The target is the HTH-type transcriptional repressor DasR from Actinomycetes.

Target sequence: MPSKTPPGRVPLYRQVQDVLLQRLDGGTLRPGDRLPPETDLAAELRVNRLTVRQAIGELTRAGRLVAKQGSGTFVAPPPRHFPIELAASYINDADGLSEAFRSVGRTLTESLVSSEIVLGGSAPQAEEYLPGCRLRRVDTVLAVDGEPWFANSVWMDDRRFADIDRHLRDGVPLYTVWRDVYGVRLKASWRSFAAGAASPRVAALLGVPPGAAVLFRDGLNLDEDETPTVYIHRACRSDRVRFVANYAAKD

Starting minibinder sequence: GKKFERYTHKTRGKDFNGKERDPIILIVIITNEDGSSRIYIAPLFDVSEDDLKKIKNEEEFRAFLRSRR

A model of the two together, with the target as the first chain:
Amino acid sequence: MPSKTPPGRVPLYRQVQDVLLQRLDGGTLRPGDRLPPETDLAAELRVNRLTVRQAIGELTRAGRLVAKQGSGTFVAPPPRHFPIELAASYINDADGLSEAFRSVGRTLTESLVSSEIVLGGSAPQAEEYLPGCRLRRVDTVLAVDGEPWFANSVWMDDRRFADIDRHLRDGVPLYTVWRDVYGVRLKASWRSFAAGAASPRVAALLGVPPGAAVLFRDGLNLDEDETPTVYIHRACRSDRVRFVANYAAKD
Amino acid sequence: GKKFERYTHKTRGKDFNGKERDPIILIVIITNEDGSSRIYIAPLFDVSEDDLKKIKNEEEFRAFLRSRR
Repeated sequence: MPSKTPPGRVPLYRQVQDVLLQRLDGGTLRPGDRLPPETDLAAELRVNRLTVRQAIGELTRAGRLVAKQGSGTFVAPPPRHFPIELAASYINDADGLSEAFRSVGRTLTESLVSSEIVLGGSAPQAEEYLPGCRLRRVDTVLAVDGEPWFANSVWMDDRRFADIDRHLRDGVPLYTVWRDVYGVRLKASWRSFAAGAASPRVAALLGVPPGAAVLFRDGLNLDEDETPTVYIHRACRSDRVRFVANYAAKD
Repeated sequence: GKKFERYTHKTRGKDFNGKERDPIILIVIITNEDGSSRIYIAPLFDVSEDDLKKIKNEEEFRAFLRSRR
């Protein structure tokens, strides 16, 4: 930290940080560009070098800059996102998501967070699409190679999936339980997508700061008889995945 | 109020039994007054574009989603 700043003033390192952010956000500094040396920035901005170093350190911890020892500081590349395809045949198969990760050498695992019977009126979105059911809510985290990428809330008819708590355990995907214990295979009826902020609970489950940008993916799944069966609310790390729909025209 | 946009796109796909079928992809975008939005995507088999044109607002769209087979 620089020396104490008088009340009502922005610390110098924060002012330097803001100037650099303006250059990053305005496109003057682009991914892969090398920042001027600390001494040159200090001279340009009329601050000491340690103030510049502190500002650069903060932007590096925030993932906006990358230090390469002996080579300098660079603008970080944008994060790469894993594409999740929204093809009808692919989405209709929960093994398809696990298979998509497996096909590129990654492992998807599901960990149980909680399971409870839902009081009427407390889950209006799920109740809208699963009317007349005694709903069970199961919360899980999906991890890719051990890193949490998705926080799920899943609603289902507790009577149809009787005693499901006996089969819920870490590392066993819910889709596997539905298929192998209950003989139920699911397909998508619809999906929806919205951007939002991680609640404190979602942030803790995903290991992200509270308020971090997340992509909410909701959906209704049908069984093989096209009966509404499972409603899912999924919070996805926006810096890990993107959803891709490629509906190329035929003819 | 909210803004309601509806789009359709004909494509090729397979139904639940793996039979080749040409679904209509229904895309709905609902934009709130604060500028936030939600996008819905539903692959639909055995539905005409004329039936989908009747969906004019969020209330009718949600009723359509509840009634799907």

All structures and binding effects described here are computed rather than measured.

## Trial 1: positions 68 and 69

The binder receives R to Y at position 68 and R to E at position 69. In its terminal loop, R68 hydrogen-bonds to target S189, while R69 grazes target L222 and E226. The variant probably binds far less strongly, so the starting sequence remains the working design. No reliable complex emerges, and neither substitution can be blamed alone.

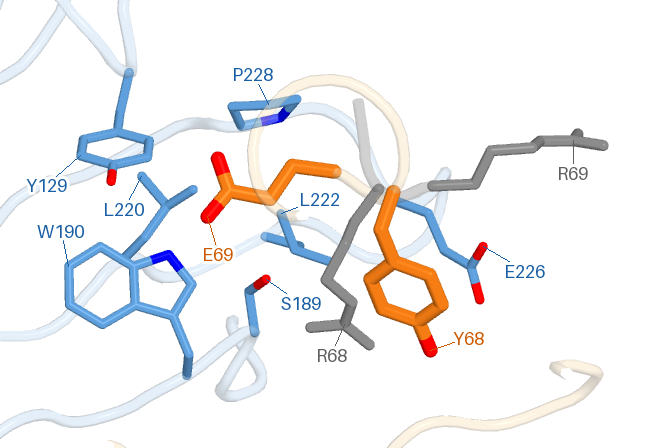
R to Y at position 68 and R to E at position 69, overlaid on the earlier pose near target S189, L222 and E226, with old side chains gray, new ones orange and target residues blue. These views use one predicted model apiece and draw its polar contacts as dashes; the discussion ignores those that don't recur across predictions.

## Trial 2: positions 38 and 66

R to F at position 38 accompanies R to Y at position 66. R38, on the binder's third strand, hydrogen-bonds to target S192; R66, on its second helix, forms a salt bridge with target E128. The pair severely compromises predicted affinity. The binder cannot be placed reliably, perhaps because the aromatic rings cannot reproduce these polar interactions.

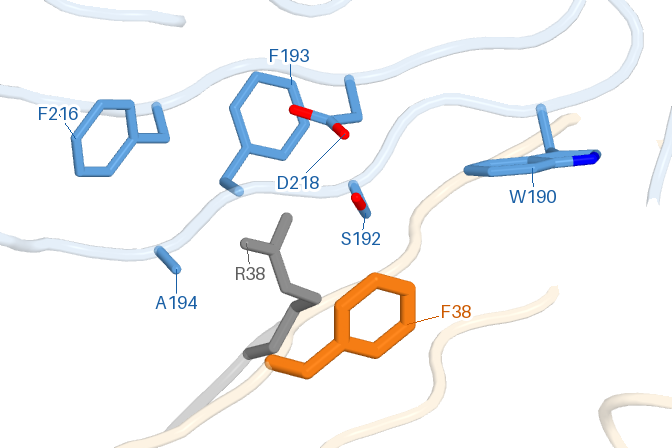
R to F at position 38, overlaid on the earlier pose near target S192 and A194.

## Trial 3: position 12

R to K at position 12 alters a loop residue with no lasting target contact. Predicted binding is essentially unchanged, and the substitution is not kept. The lysine preserves the charge and skims target K250, while binder H9 loses its hydrogen bond to target Y247 at little apparent cost.

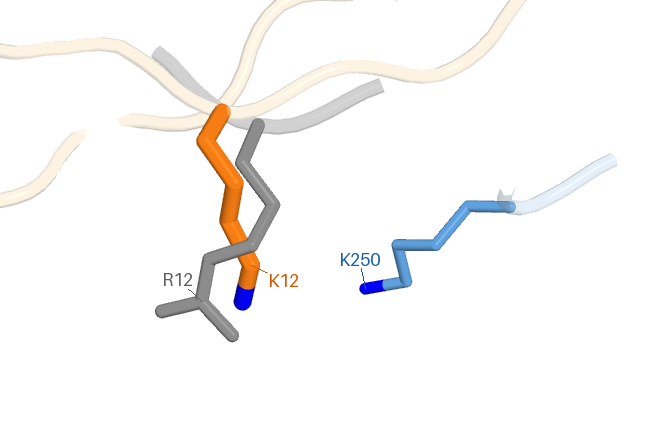
R to K at position 12, beside target K250.

## Trial 4: position 38

R to N at position 38 shortens the side chain lying against target S192 and A194. For modelled binding, this is harmful. N38 only brushes target F193 and A194, and seems too short to keep the hydrogen bond to S192.

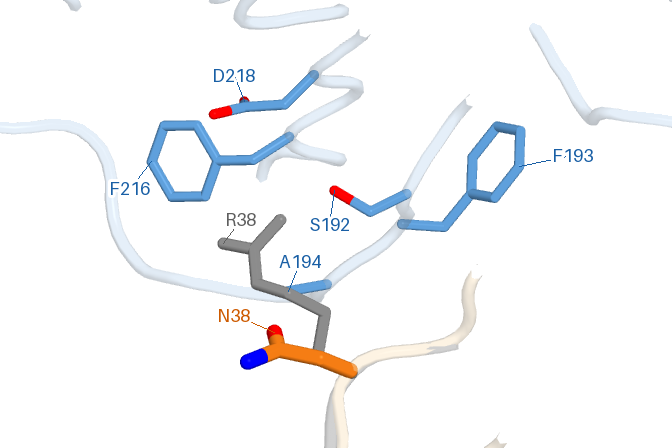
R to N at position 38, with target S192, F193 and A194.

## Trial 5: positions 40 and 66

Y to G at position 40 removes a third-strand ring resting on target W190 and S192, while R to L at position 66 replaces a partner of target E128 and Y129. Predicted recognition is much poorer. No dependable arrangement is found; lost packing, lost charge and glycine's flexibility could all contribute.

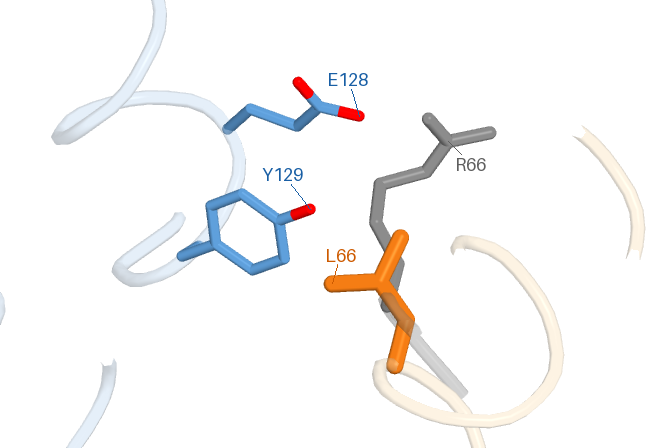
R to L at position 66, with target E128 and Y129.

## Trial 6: positions 39 and 40

I to A at position 39 joins Y to A at position 40. The I39 backbone pairs with that of target F193, and Y40 lies against target W190. This variant probably binds far more weakly. Its placement is uncertain, plausibly because alanine offers little packing surface and favors strands less.

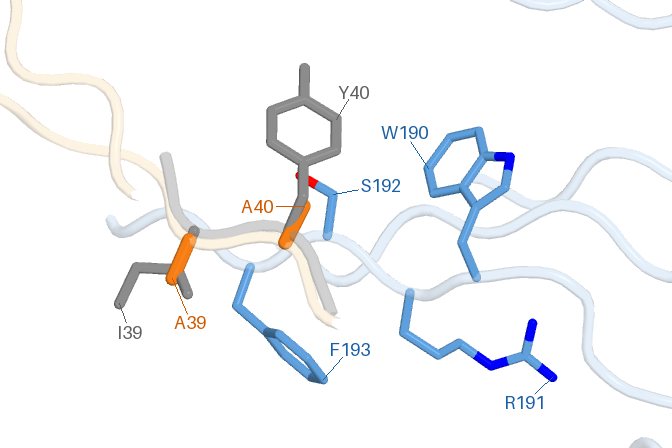
I to A at position 39 and Y to A at position 40, with target W190 through F193.

## Trial 7: position 68

R to N at position 68 replaces the loop residue hydrogen-bonded to target S189. The substitution lowers expected affinity. N68 retains only a glancing contact with S189, suggesting that arginine's reach helps in this design.

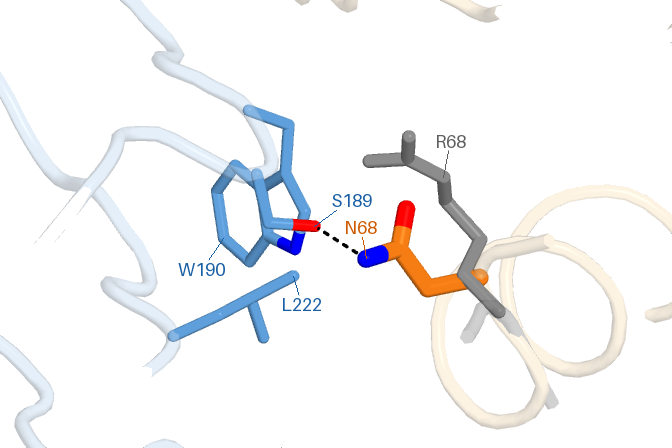
R to N at position 68, near target S189.

## Trial 8: position 38

R to H at position 38 again changes the hydrogen-bond partner of target S192. Computed engagement is reduced relative to the working design. H38 still meets target A194 but loses S192, and binder T11 loses its hydrogen bond to target A248. As with asparagine, insufficient reach is a likely cause.

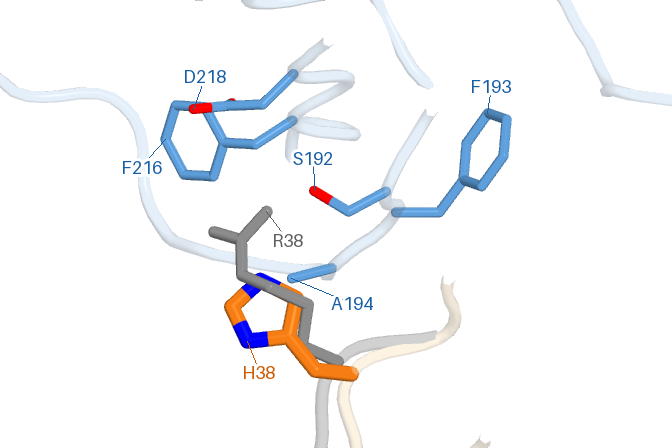
R to H at position 38, with target S192 and A194.

## Trial 9: position 40

Y to L at position 40 exchanges the ring against target W190 and S192 for a branched aliphatic group. This greatly weakens predicted binding. No well-defined complex results, suggesting that hydrophobicity alone is insufficient and that W190 favors a broad aromatic partner.

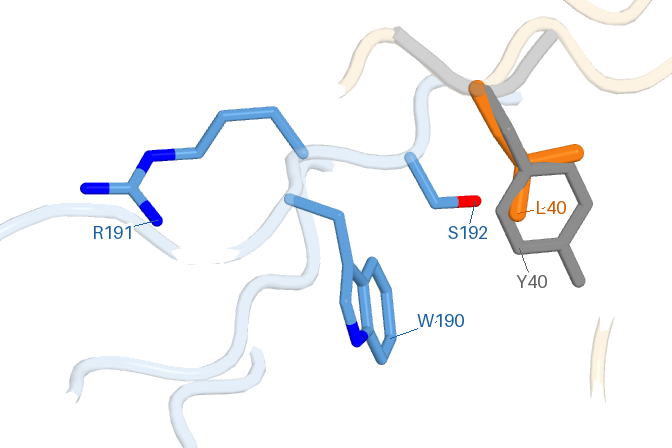
Y to L at position 40, with target W190 and S192.

## Trial 10: positions 40 and 50

Y to W at position 40 enlarges the ring against target W190 and S192, and D to E at position 50 alters a first-helix residue without steady target contact. The pair is predicted to be beneficial, and the variant becomes the working design. W40 keeps the same partners, consistent with an aromatic preference, while E50 stays unengaged. Binder F16 gains target Y90, and binder L65 loses target Y129. Neither substitution can be credited alone.

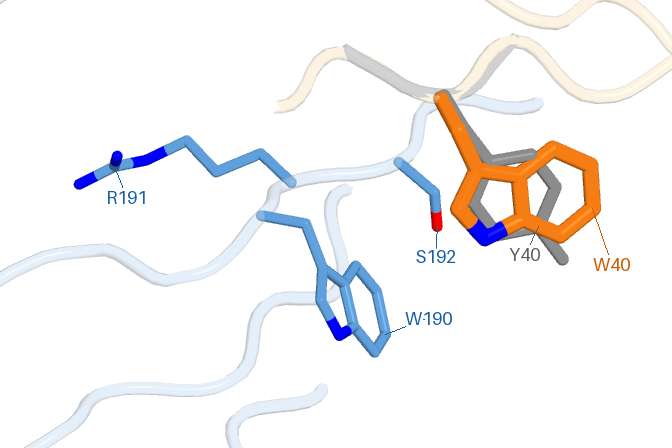
Y to W at position 40, with target W190 and S192.

## Trial 11: positions 41 and 65

I to Q at position 41 accompanies L to Y at position 65. Strand residue I41 pairs with the backbone of target R191 and rests against target F193; helical L65 touches target W190. Modelled recognition is poorer. Q41 keeps the pairing and hydrogen-bonds to target Y247 but leaves F193, while Y65 trades W190 for target Y129. The new contacts may not repay the lost nonpolar packing.

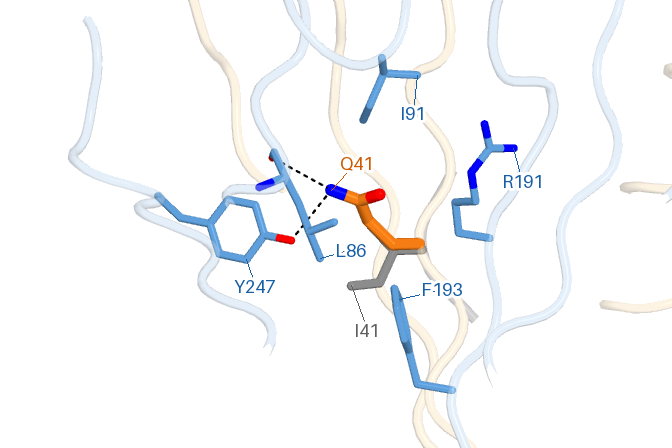
I to Q at position 41, with target R191, F193 and Y247.

## Trial 12: positions 39 and 68

I to V at position 39 is combined with R to Y at position 68. I39 pairs with the backbone of target F193, whereas R68 now only grazes target S189. The variant probably binds about as strongly and is not retained. Valine, also β-branched, preserves the pairing. Y68 makes no lasting contact, which may cost little because R68 was already loosely engaged.

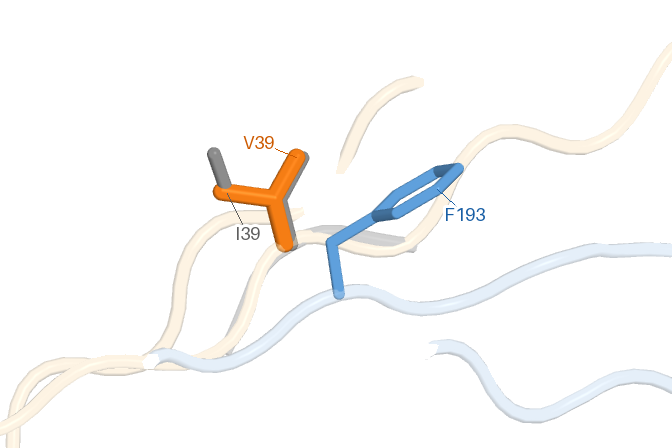
I to V at position 39, beside target F193.

## Trial 13: position 44

L to A at position 44 trims a third-strand residue with no persistent target contact. The substitution boosts predicted affinity and enters the working design. A44 is also unengaged, so the effect is presumably indirect. Binder R12 now meets target K250, and binder R21 forms a salt bridge with target E226, although it also approaches the like-charged target K187.

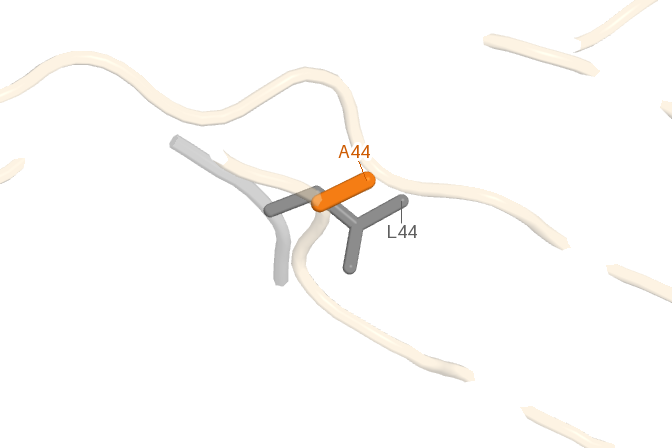
L to A at position 44, with no target residue close enough to draw.

## Trial 14: positions 11 and 21

T to D at position 11 alters a loop residue skimming target Y247 through K250, and R to K at position 21 replaces the partner of target E226. Computed engagement is comparable, leaving the working design in place. D11 rests against Y247 and hydrogen-bonds to the backbone of target A248, while K21 leaves both E226 and the repulsive target K187. Gains and losses may cancel.

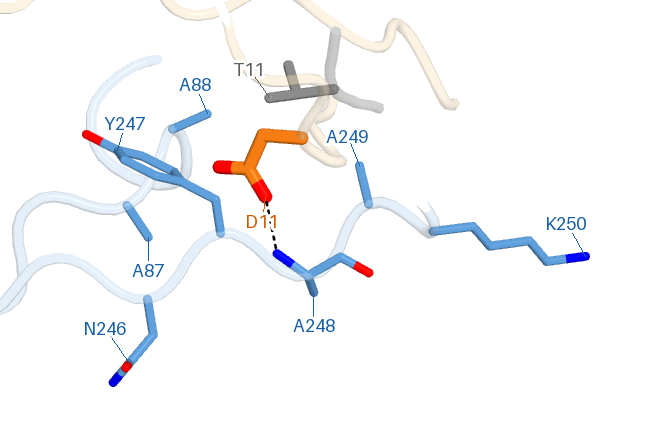
T to D at position 11, with target Y247 through K250.

## Trial 15: positions 22 and 62

D to R at position 22, in a loop, and R to N at position 62, in the second helix, replace residues salt-bridged to target K250 and E128, respectively. Together they weaken predicted binding. Neither new residue holds a target contact, so lost charge complementarity is a likely explanation, though its share at each site is unresolved.

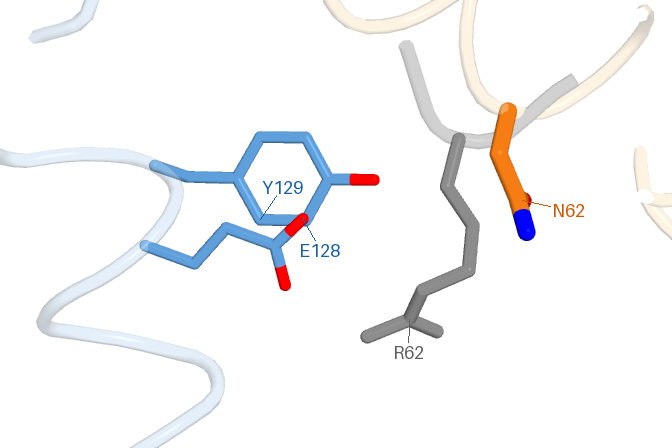
R to N at position 62, with target E128 and Y129.

## Trial 16: positions 39 and 69

I to N at position 39 changes the residue paired with target F193, and R to N at position 69 changes one brushing target E226. For expected binding, the combination is very harmful. Both contacts persist, although binder F16 loses target R185 and L186. The contacts do not readily explain so large a decline; asparagine's low strand propensity may contribute.

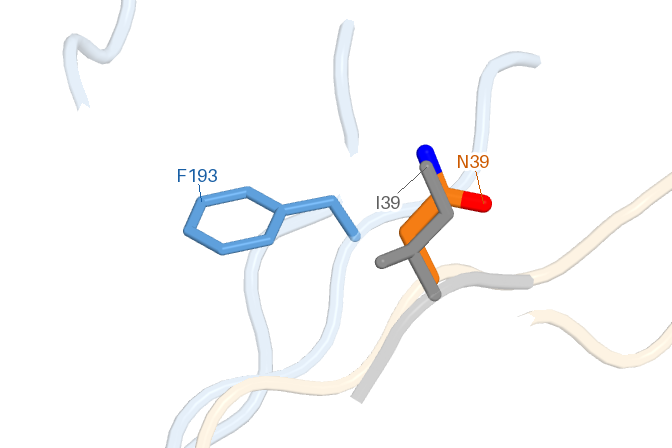
I to N at position 39, beside target F193.

## Trial 17: position 40

W to Y at position 40 restores the original ring against target W190 and S192. Predicted recognition is essentially intact, and the working design keeps W40. Tyrosine meets the same partners, suggesting that either ring suffices here.

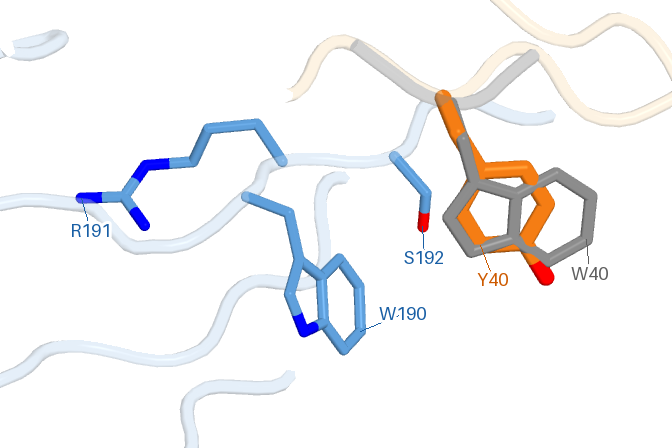
W to Y at position 40, with target W190 and S192.

## What the predictions favor

The best design carries Y to W at position 40, L to A at position 44 and D to E at position 50. Its interface is confidently modelled, and it is predicted to bind far better than the start.

Final sequence: GKKFERYTHKTRGKDFNGKERDPIILIVIITNEDGSSRIWIAPAFDVSEEDLKKIKNEEEFRAFLRSRR

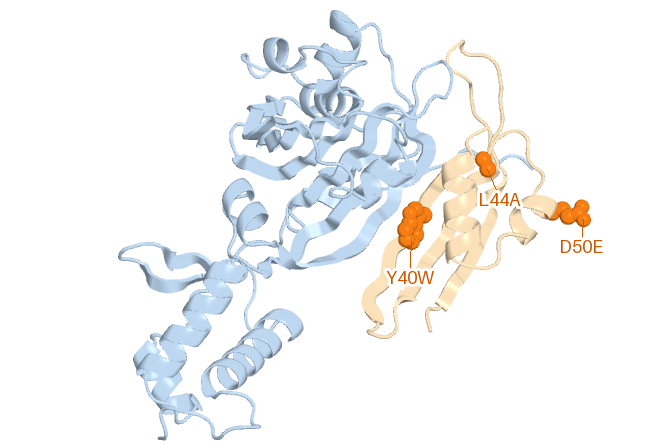
The final complex, with the target pale blue, the binder pale orange and side chains differing from the start as orange spheres.

The predictions favor a binder strand whose positions 39 and 41 pair with the backbone of target F193 and R191. Along it, the clearest preferences are arginine at 38, reaching target S192, and tyrosine or tryptophan at 40, against target W190. Alanine is preferred to leucine at 44, apparently indirectly.

Paired substitutions more tentatively support a β-branched residue at 39, nonpolar packing at 41 and 65, positive charges at 62 and 66 facing target E128, and a negative charge at 22 facing target K250. Arginine at 68 seems useful where it hydrogen-bonds to target S189. The changes to avoid, on these predictions, are shortening residue 38, removing the ring at 40, introducing poor strand formers into the paired segment, and giving up the charges that face E128 and K250.